Researcher: The surface this antibody Fv covers on endoribonuclease L-PSP from Rhizorhabdus wittichii is mostly helical, with adjoining loops.

The target is: MISGPGVALENPAGVHAPAGQYSHVATVAAGSELIYFAGQVGARADGELEHGFEAQVRRTFENLFALLEAKGLSPANLVRLNYYLTAVDQAGELRRIRRDYLPDPAPATTALVVQLLDPAWLFEMDAVAVRPLA

The starting design is: VH: DVQLQESGPGLVKPSQSLSLTCSVTGYPPPGYYTWSWIRQFPGNKLEWMGYIDSLGDIFFNPSLKSRFSITRDTSKNQFFLKLNSVTTEDTATYYCTRLELKNEYREFWGQGTSVTVSS VL: DIQLTQTTSSLSASLGDRVTISCRASQDVELNLNWYQQKPDGTVKLLIYYTSNLASGVPSRFTASGSGRDYSLAISNLEQEDIATYFCQQTPSLPPTFGGGTKLEIK

The two are predicted to dock like this:
């Protein structure tokens, strides 16, 4: 029997149900290794940026998931995601696209509208995952 | 679960092109996945030929140089191998594979299709 | 290319035994080492990914370990269904490469 992914995801009573694919609380098991991923953007391996919001979001998820694969992890090991949008009207498209990628249950998550360091970047995402060691 | 099936000719003449199809069934999930071609020579040696990712980017074994290409038809859940200018050294069993990363790490292999290159 | 060497090409054991299959890489593969099982009918499945992670549906009598250039697969309480050839594979360096295989037979 494979033990759990090293993180417990839950929505405690007394707080509104999540409005989307995320959990209110992520608890990392004792003895687990925390793995932090730098922010990913919609750039291909050659450095060329994808054109348009959806293409950049999908490339961003692809880049994060390639990093998960390289570390022997799966999306079930995700603890935390931060989404960085550049406009409020992007939120609906992000919610649609992320259904293709997010695990069930989904990690604790924040989404913000911000100014990114390159104006051509329409989306950025960073993540924390856990490797269970016990 | 996802199932993979290779199809194509079992016999190809030297200097011609080899074309194979991999068909994917069983409700393959969207998101992060890669489709690969791997071949097994007589004597059991396995060689990775290349893959195409979910966004259409292709990566291939440099040993195949410009002879090898992969394409796909996402509407039919099929992906294709083309190997040009074959020689008897391309005689092998050809497998297609699919790696998926949604909730868990999953990798599926077809049953393989035998290809002989002979005059 | 990274070469993977499985020095034992075939191995015989009895039901219930424990066996170990080795794989040595020509350079550090940073834990990105997988194991595959190929049954006599040609069917292949992933057993282990990233050194020691069991793939879905693989019995816990399969274990694996390693670091750097040296990796191993162990099978405890051998069963008839374990008759197969076992291959290691490294994945992070392009092209991914495979070991030459170790054929396991049950006496």
């Amino acid at each position: 029997m494979i033990s759990g992914p090293g993180v417990a995801l839950e929505n405690p009573a007394g707080v509104h149900a999540p409005a989307g694919q995320y959990s209110h609380v992520a608890t990392v098991a004792a003895g687990s290794e925390l793995i932090y991923f730098a922010g990913q953007v919609g750039a291909r391996a050659d450095g060329e940026l994808e054109h348009g919001f959806e293409a950049q979001v999908r490339r961003t998820f692809e880049n994060l998931f390639a990093l998960l694969e390289a570390k022997g992890l799966s999306p079930a090991n995700l603890v935390r995601l931060n989404y960085y949008l550049t406009a409020v009207d992007q939120a609906g498209e992000l919610r649609r696209i992320r259904r293709d990628y997010l695990p069930d249950p989904a990690p604790a998550t924040t989404a913000l509208v911000v100014q990114l360091l390159d104006p051509a970047w329409l989306f950025e995402m960073d993540a924390v995952a856990v490797r269970p060691l016990a | 679960d996802v199932q993979l099936q290779e199809s194509g000719p079992g016999l190809v003449k030297p200097s011609q092109s080899l074309s194979l199809t991999c068909s994917v069934t069983g409700y393959p999930p969207p998101g992060y996945y890669t489709w690969s071609w791997i071949r097994q020579f007589p004597g059991n040696k396995l060689e990775w030929m290349g893959y195409i990712d979910s966004l259409g980017d292709i990566f291939f074994n440099p040993s195949l140089k410009s002879r090898f290409s992969i394409t796909r038809d996402t509407s039919k859940n099929q992906f294709f191998l083309k190997l040009n200018s074959v020689t008897t050294e391309d005689t092998a069993t050809y497998y297609c594979t699919r790696l998926e990363l949604k909730n868990e790490y999953r990798e599926f292999w077809g049953q393989g299709t035998s290809v002989t290159v002979s005059s | 290319d990274i070469q993977l060497t499985q020095t034992t090409s075939s191995l015989s054991a009895s039901l219930g035994d424990r066996v170990t299959i080795s794989c040595r890489a020509s350079q550090d593969v940073e834990l990105n080492l997988n194991w595959y099982q190929q049954k006599p009918d040609g069917t292949v499945k992933l057993l282990i990914y990233y050194t020691s992670n069991l793939a879905s549906g693989v019995p816990s009598r399969f274990t694996a370990s390693g670091s750097g250039r040296d990796y191993s697969l162990a099978i405890s309480n051998l069963e008839q269904e374990d008759i197969a050839t076992y291959f290691c594979q490294q994945t992070p360096s392009l092209p991914p490469t495979f070991g030459g295989g170790t054929k396991l037979e049950i006496k």

Modeller: Every structure and binding outcome here is a computational prediction, not a measurement. Numbering is sequential along each chain. Binder residues are marked HC (heavy chain) or LC (light chain); unmarked residues are the target's. Each round is compared with the parent, the best design so far.

Researcher: In CDR-H2, HC Leu55 rests against Arg58, Arg59 and Glu62. Would you expect HC L55K to destabilise the complex?

Modeller: Yes, it is likely much destabilised. Lysine keeps those neighbours and its backbone hydrogen-bonds to Glu62, but bonds elsewhere to Asp100 and Ala70 disappear. A positive charge beside two arginines is probably unfavourable.

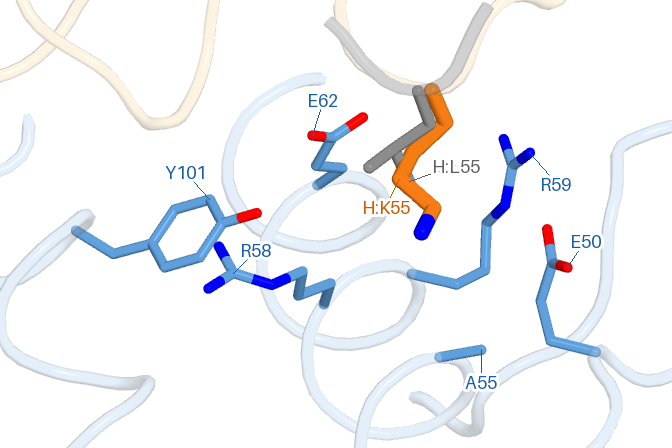
HC L55K near Arg58, Arg59 and Glu62, with the old side chain gray, the new orange and target residues blue. Here and below, any dashes link polar atoms that lie close in one sampled model; the text goes by what most predictions agree on, which may be fewer bonds.

Researcher: HC Leu101 contacts Phe65, Glu69, Ser74 and Pro75; HC Asn103 meets Ser74, Pro103 and Asp104. LC Asn32 bonds to Ala70's backbone, and LC Tyr50 covers Lys71, Gly72 and Arg131. Does HC L101W+N103I with LC N32Y+Y50D sacrifice binding strength?

Modeller: Yes, predicted strength falls sharply. No reliable pose emerges, so contacts cannot identify a culprit.

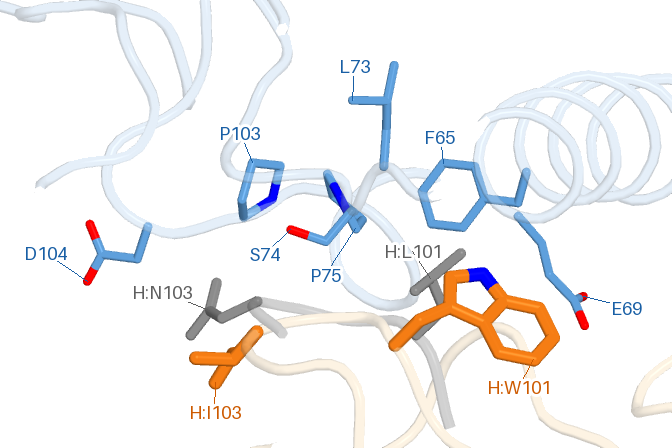
HC L101W+N103I overlaid on the parent's pose, near Phe65, Ser74 and Pro103.

Researcher: In CDR-H1, HC Gly31 just grazes Asp100 and Tyr101. Tell me if HC G31Y compromises binding.

Modeller: Yes, modelled binding is badly compromised. Tyrosine lies against both residues and contacts appear elsewhere, but HC Pro30 leaves Asp100, and HC Lys102 loses its bonds to the Arg99 and Asp100 backbone. The ring may crowd its neighbours out.

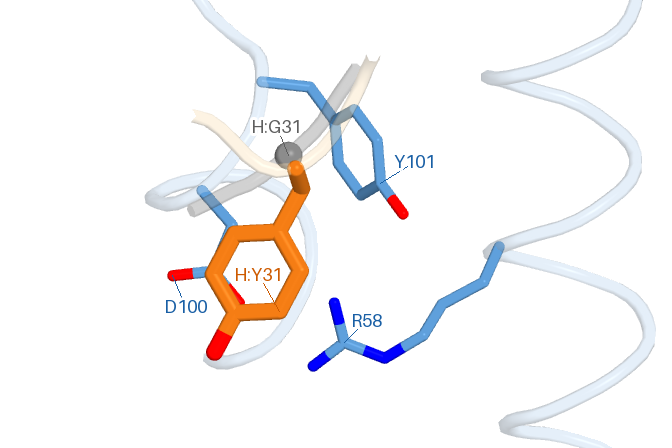
HC G31Y beside Asp100 and Tyr101.

Researcher: Flanking HC Leu55, HC Ser54 hydrogen-bonds to Glu62 and HC Asp57 forms a salt bridge with Arg59. HC Tyr105 brushes Glu69 and Ser74. Would HC S54A+L55Y+D57S+Y105F hurt how this binder sticks?

Modeller: Yes, it's predicted to hurt greatly, so the starting design remains the parent. The pose is uncertain, though removing both a hydrogen-bonding hydroxyl and a salt-bridging charge plausibly contributes.

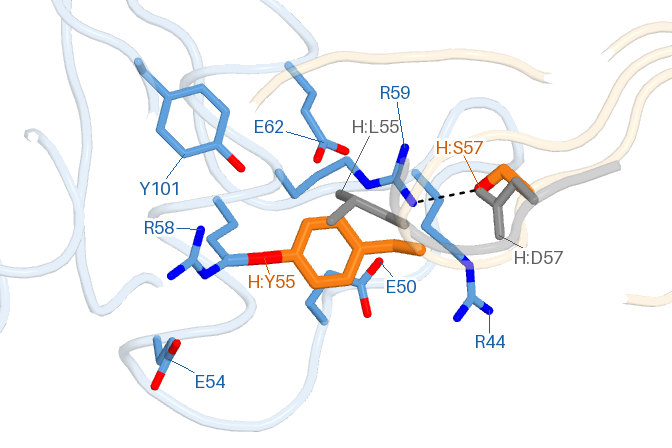
HC L55Y+D57S near Arg58, Arg59 and Glu62.

Researcher: In CDR-H2, HC Asp53 pairs with Arg59 while sitting close to Glu62. Does HC D53R strengthen the binder's hold?

Modeller: Yes, it strengthens predicted binding and becomes the parent. Arginine only skims Glu62, Ala66 and Glu69, while the salt bridge and LC Asn32's bond to Ala70 are lost. The gain probably comes from replacing repulsion with a positive charge near two glutamates.

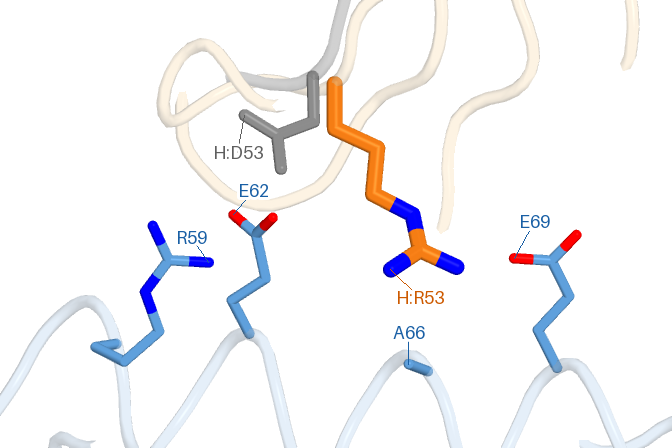
HC D53R among Arg59, Glu62, Ala66 and Glu69.

Researcher: HC Tyr32 lies on Glu62, Phe65 and Ala66 and bonds to Glu69. HC Arg53 skims that helix, HC Ser54 bonds to Glu62, and HC Leu101 now contacts Glu69 and Pro75. Is HC Y32W+R53K+S54Q+L101S a stronger binder?

Modeller: No, it's predicted to be far weaker, and is dropped. Without a dependable pose, I can only suspect that resizing several side chains spoils the fit along the helix.

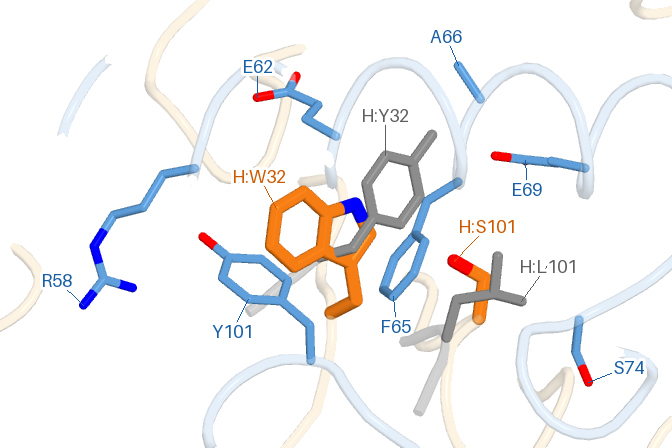
HC Y32W+L101S near Glu62, Phe65 and Glu69.

Researcher: In CDR-H3, HC Tyr105 lightly touches Glu69, Leu73 and Ser74. Would you expect HC Y105F alone to destabilise the complex?

Modeller: No, stability likely stays about the same, and the parent stands. Phenylalanine settles against Glu69, and the hydroxyl seems dispensable.

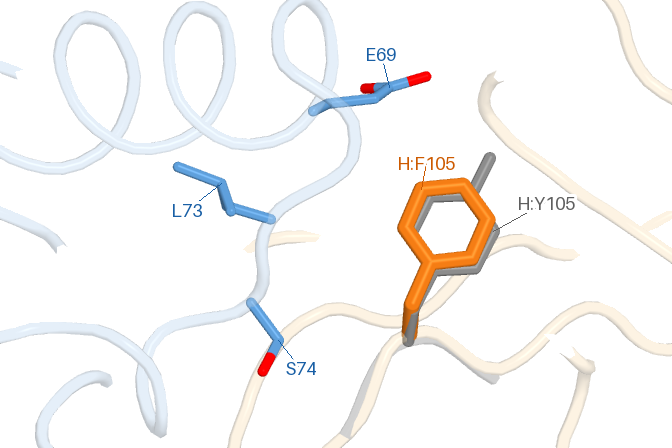
HC Y105F beside Glu69, Leu73 and Ser74.

Researcher: In CDR-L1, LC Asn32 now scarcely reaches Ala70. Does LC N32Y sacrifice binding strength?

Modeller: Yes, computed strength drops, so asparagine stays. Tyrosine presses on Ala70 and Lys71, bonding to the latter, and LC Tyr50 gains a bond to Arg131. However, HC Lys102 loses its bond to Asp100, and HC Asn103 its bond to Ser74. The added bulk may shift CDR-H3.

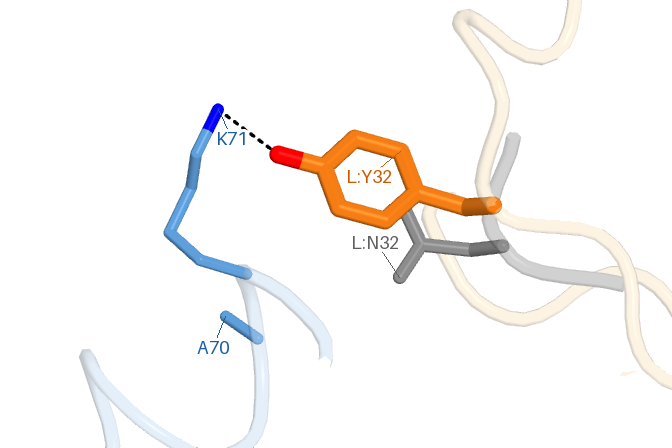
LC N32Y beside Ala70 and Lys71.

Researcher: HC Gly31 grazes Asp100 and Tyr101, HC Ser54 bonds to Glu62, HC Asp57 pairs with Arg59, and LC Asn53 bonds to Gly72's backbone. Tell me if HC G31L+S54R+D57Q with LC N53H compromises binding.

Modeller: Yes, predicted binding suffers severely, and the parent is kept. The variant cannot be placed with confidence. Filling the glycine's space and replacing polar partners could each contribute.

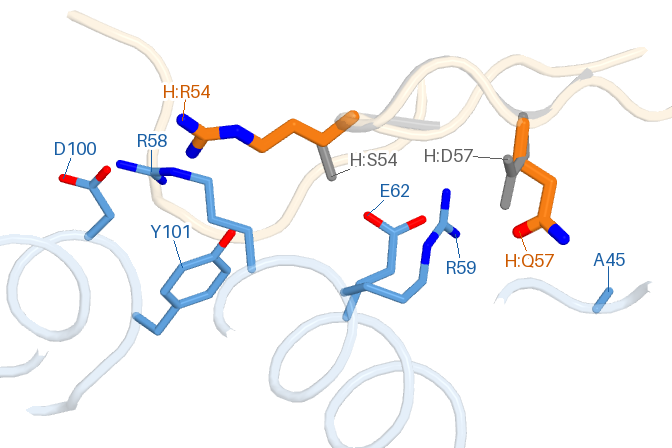
HC S54R+D57Q overlaid on the parent's pose, near Arg58, Arg59 and Glu62.

Researcher: In CDR-H3, HC Leu99 leans on Glu69. Would HC L99V hurt how the binder sticks?

Modeller: No, likely no real effect, so leucine stays. The shorter valine hardly reaches Glu69 and LC Tyr49 leaves Gly72, but a new backbone bond between HC Asn103 and Ala76 may compensate.

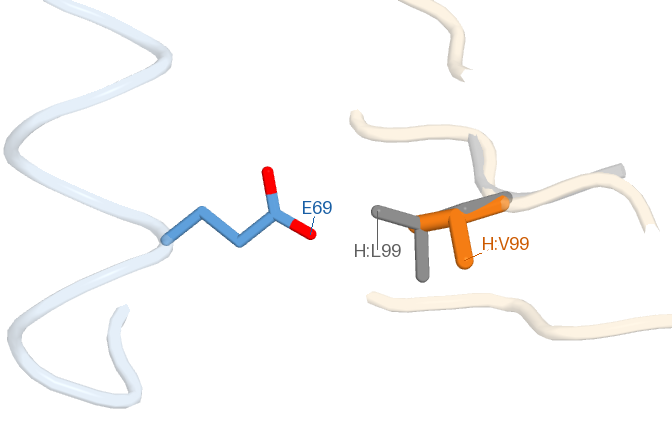
HC L99V next to Glu69.

Researcher: In CDR-L2, LC Tyr50 covers Lys71, Gly72 and Arg131. Does LC Y50W strengthen the hold?

Modeller: No, modelled binding stays roughly level, and the mutation is not kept. Tryptophan covers the same residues, suggesting that either aromatic ring serves.

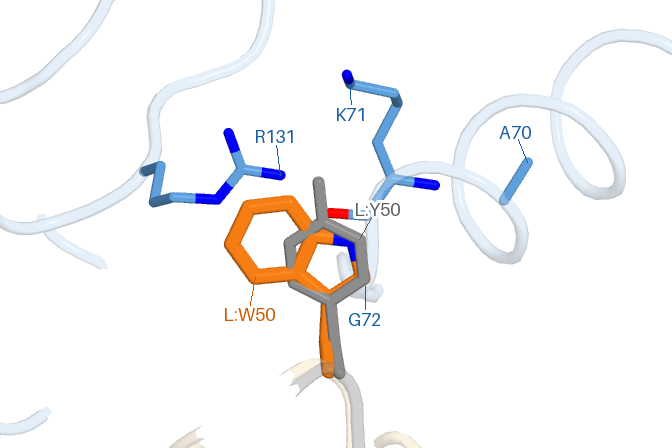
LC Y50W with Lys71, Gly72 and Arg131.

Researcher: The framework residue LC Tyr49 rests on Gly72 in a target loop. Is the LC Y49D variant a stronger binder?

Modeller: No, it's expected to bind about as well, leaving the parent unchanged. Aspartate makes only faint contact with Gly72, while HC Asn103 gains a backbone bond with Ala76. This ring appears inessential.

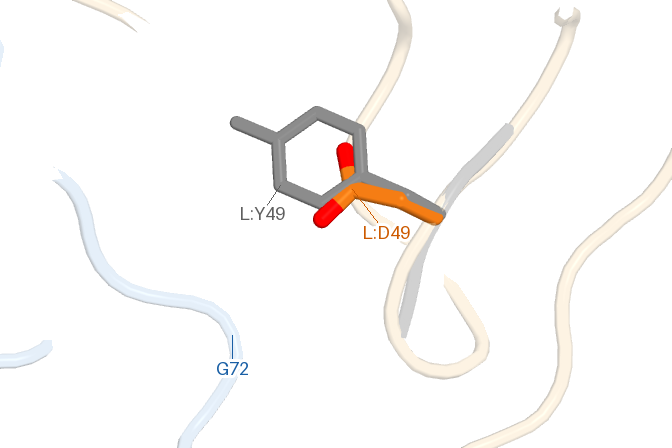
LC Y49D next to Gly72.

Researcher: HC Ser54 bonds to Glu62, and HC Lys102 to the Arg99 and Asp100 backbone. LC Asn32 brushes Ala70, and LC Tyr50 covers Lys71, Gly72 and Arg131. Would you expect HC S54H+K102W with LC N32Y+Y50W to destabilise the complex?

Modeller: Yes, it is likely greatly destabilised, so none is kept. HC His54 still bonds to Glu62, and both LC rings contact Lys71. HC Trp102 lies on Asp100, Tyr101 and Pro103 without lysine's hydrogen bonds. That loss may matter, as may LC N32Y, which is unfavourable alone.

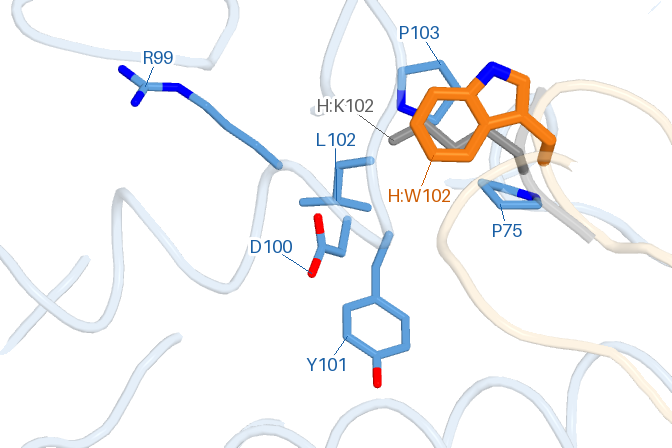
HC K102W near Arg99, Asp100, Tyr101 and Pro103.

Researcher: HC Pro29 and HC Trp35 have no consistent target contact. HC Asn103 touches Pro103 and bonds to Ser74 and Asp104, while HC Tyr105 brushes Glu69, Leu73 and Ser74. Does HC P29T+W35L+N103Y+Y105F sacrifice binding strength?

Modeller: No, predicted strength improves, making this the parent. HC Thr29 and HC Leu35 still lack consistent contacts, HC Tyr103 rests on Pro103 without asparagine's bonds, and HC Phe105 remains peripheral. HC Lys102 trades its Asp100 bond for contact with Tyr101, HC Leu101 leaves Pro75, and LC Asn32 regains its Ala70 bond. Aromatic packing on proline or reshaped loops might help, but no single mutation can be credited.

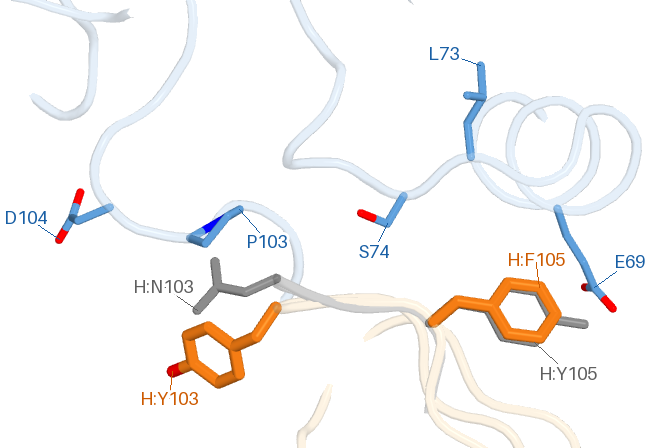
HC N103Y+Y105F near Glu69, Ser74 and Pro103.

Researcher: Which design comes out best overall?

Modeller: The one carrying HC P29T+W35L+D53R+N103Y+Y105F, predicted to bind far better than the start, with a confidently modelled interface.

Its sequence is: VH: DVQLQESGPGLVKPSQSLSLTCSVTGYPTPGYYTLSWIRQFPGNKLEWMGYIRSLGDIFFNPSLKSRFSITRDTSKNQFFLKLNSVTTEDTATYYCTRLELKYEFREFWGQGTSVTVSS VL: DIQLTQTTSSLSASLGDRVTISCRASQDVELNLNWYQQKPDGTVKLLIYYTSNLASGVPSRFTASGSGRDYSLAISNLEQEDIATYFCQQTPSLPPTFGGGTKLEIK

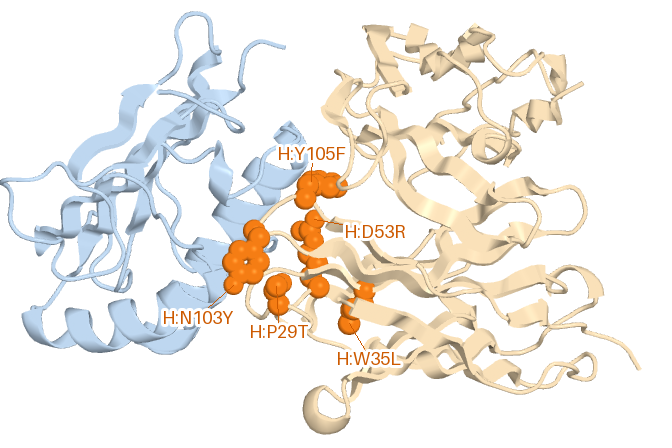
The whole final complex, with the target pale blue, the binder pale orange and side chains that differ from the start as orange spheres.

Researcher: What does this target want from a binder?

Modeller: The predictions favour matching local charge along the helix: arginine over aspartate at HC 53, near the glutamates, but leucine over lysine at HC 55, against the arginines. The favoured design keeps HC Asp57 paired with Arg59, HC Ser54 bonded to Glu62, and HC Tyr32 and HC Leu101 around Phe65 and Glu69. HC Lys102 reaches Arg99's backbone and HC Tyr103 covers Pro103, though the evidence for these supporting positions comes only from combined mutations.

Either tyrosine or tryptophan suits LC 50, and HC 99, HC 105 and LC 49 tolerate the substitutions tried. Avoid tyrosine at HC 31 or LC 32, where added contacts come with lost hydrogen bonds in CDR-H3 and weaker predicted binding, and be wary of replacing several established contact residues at once.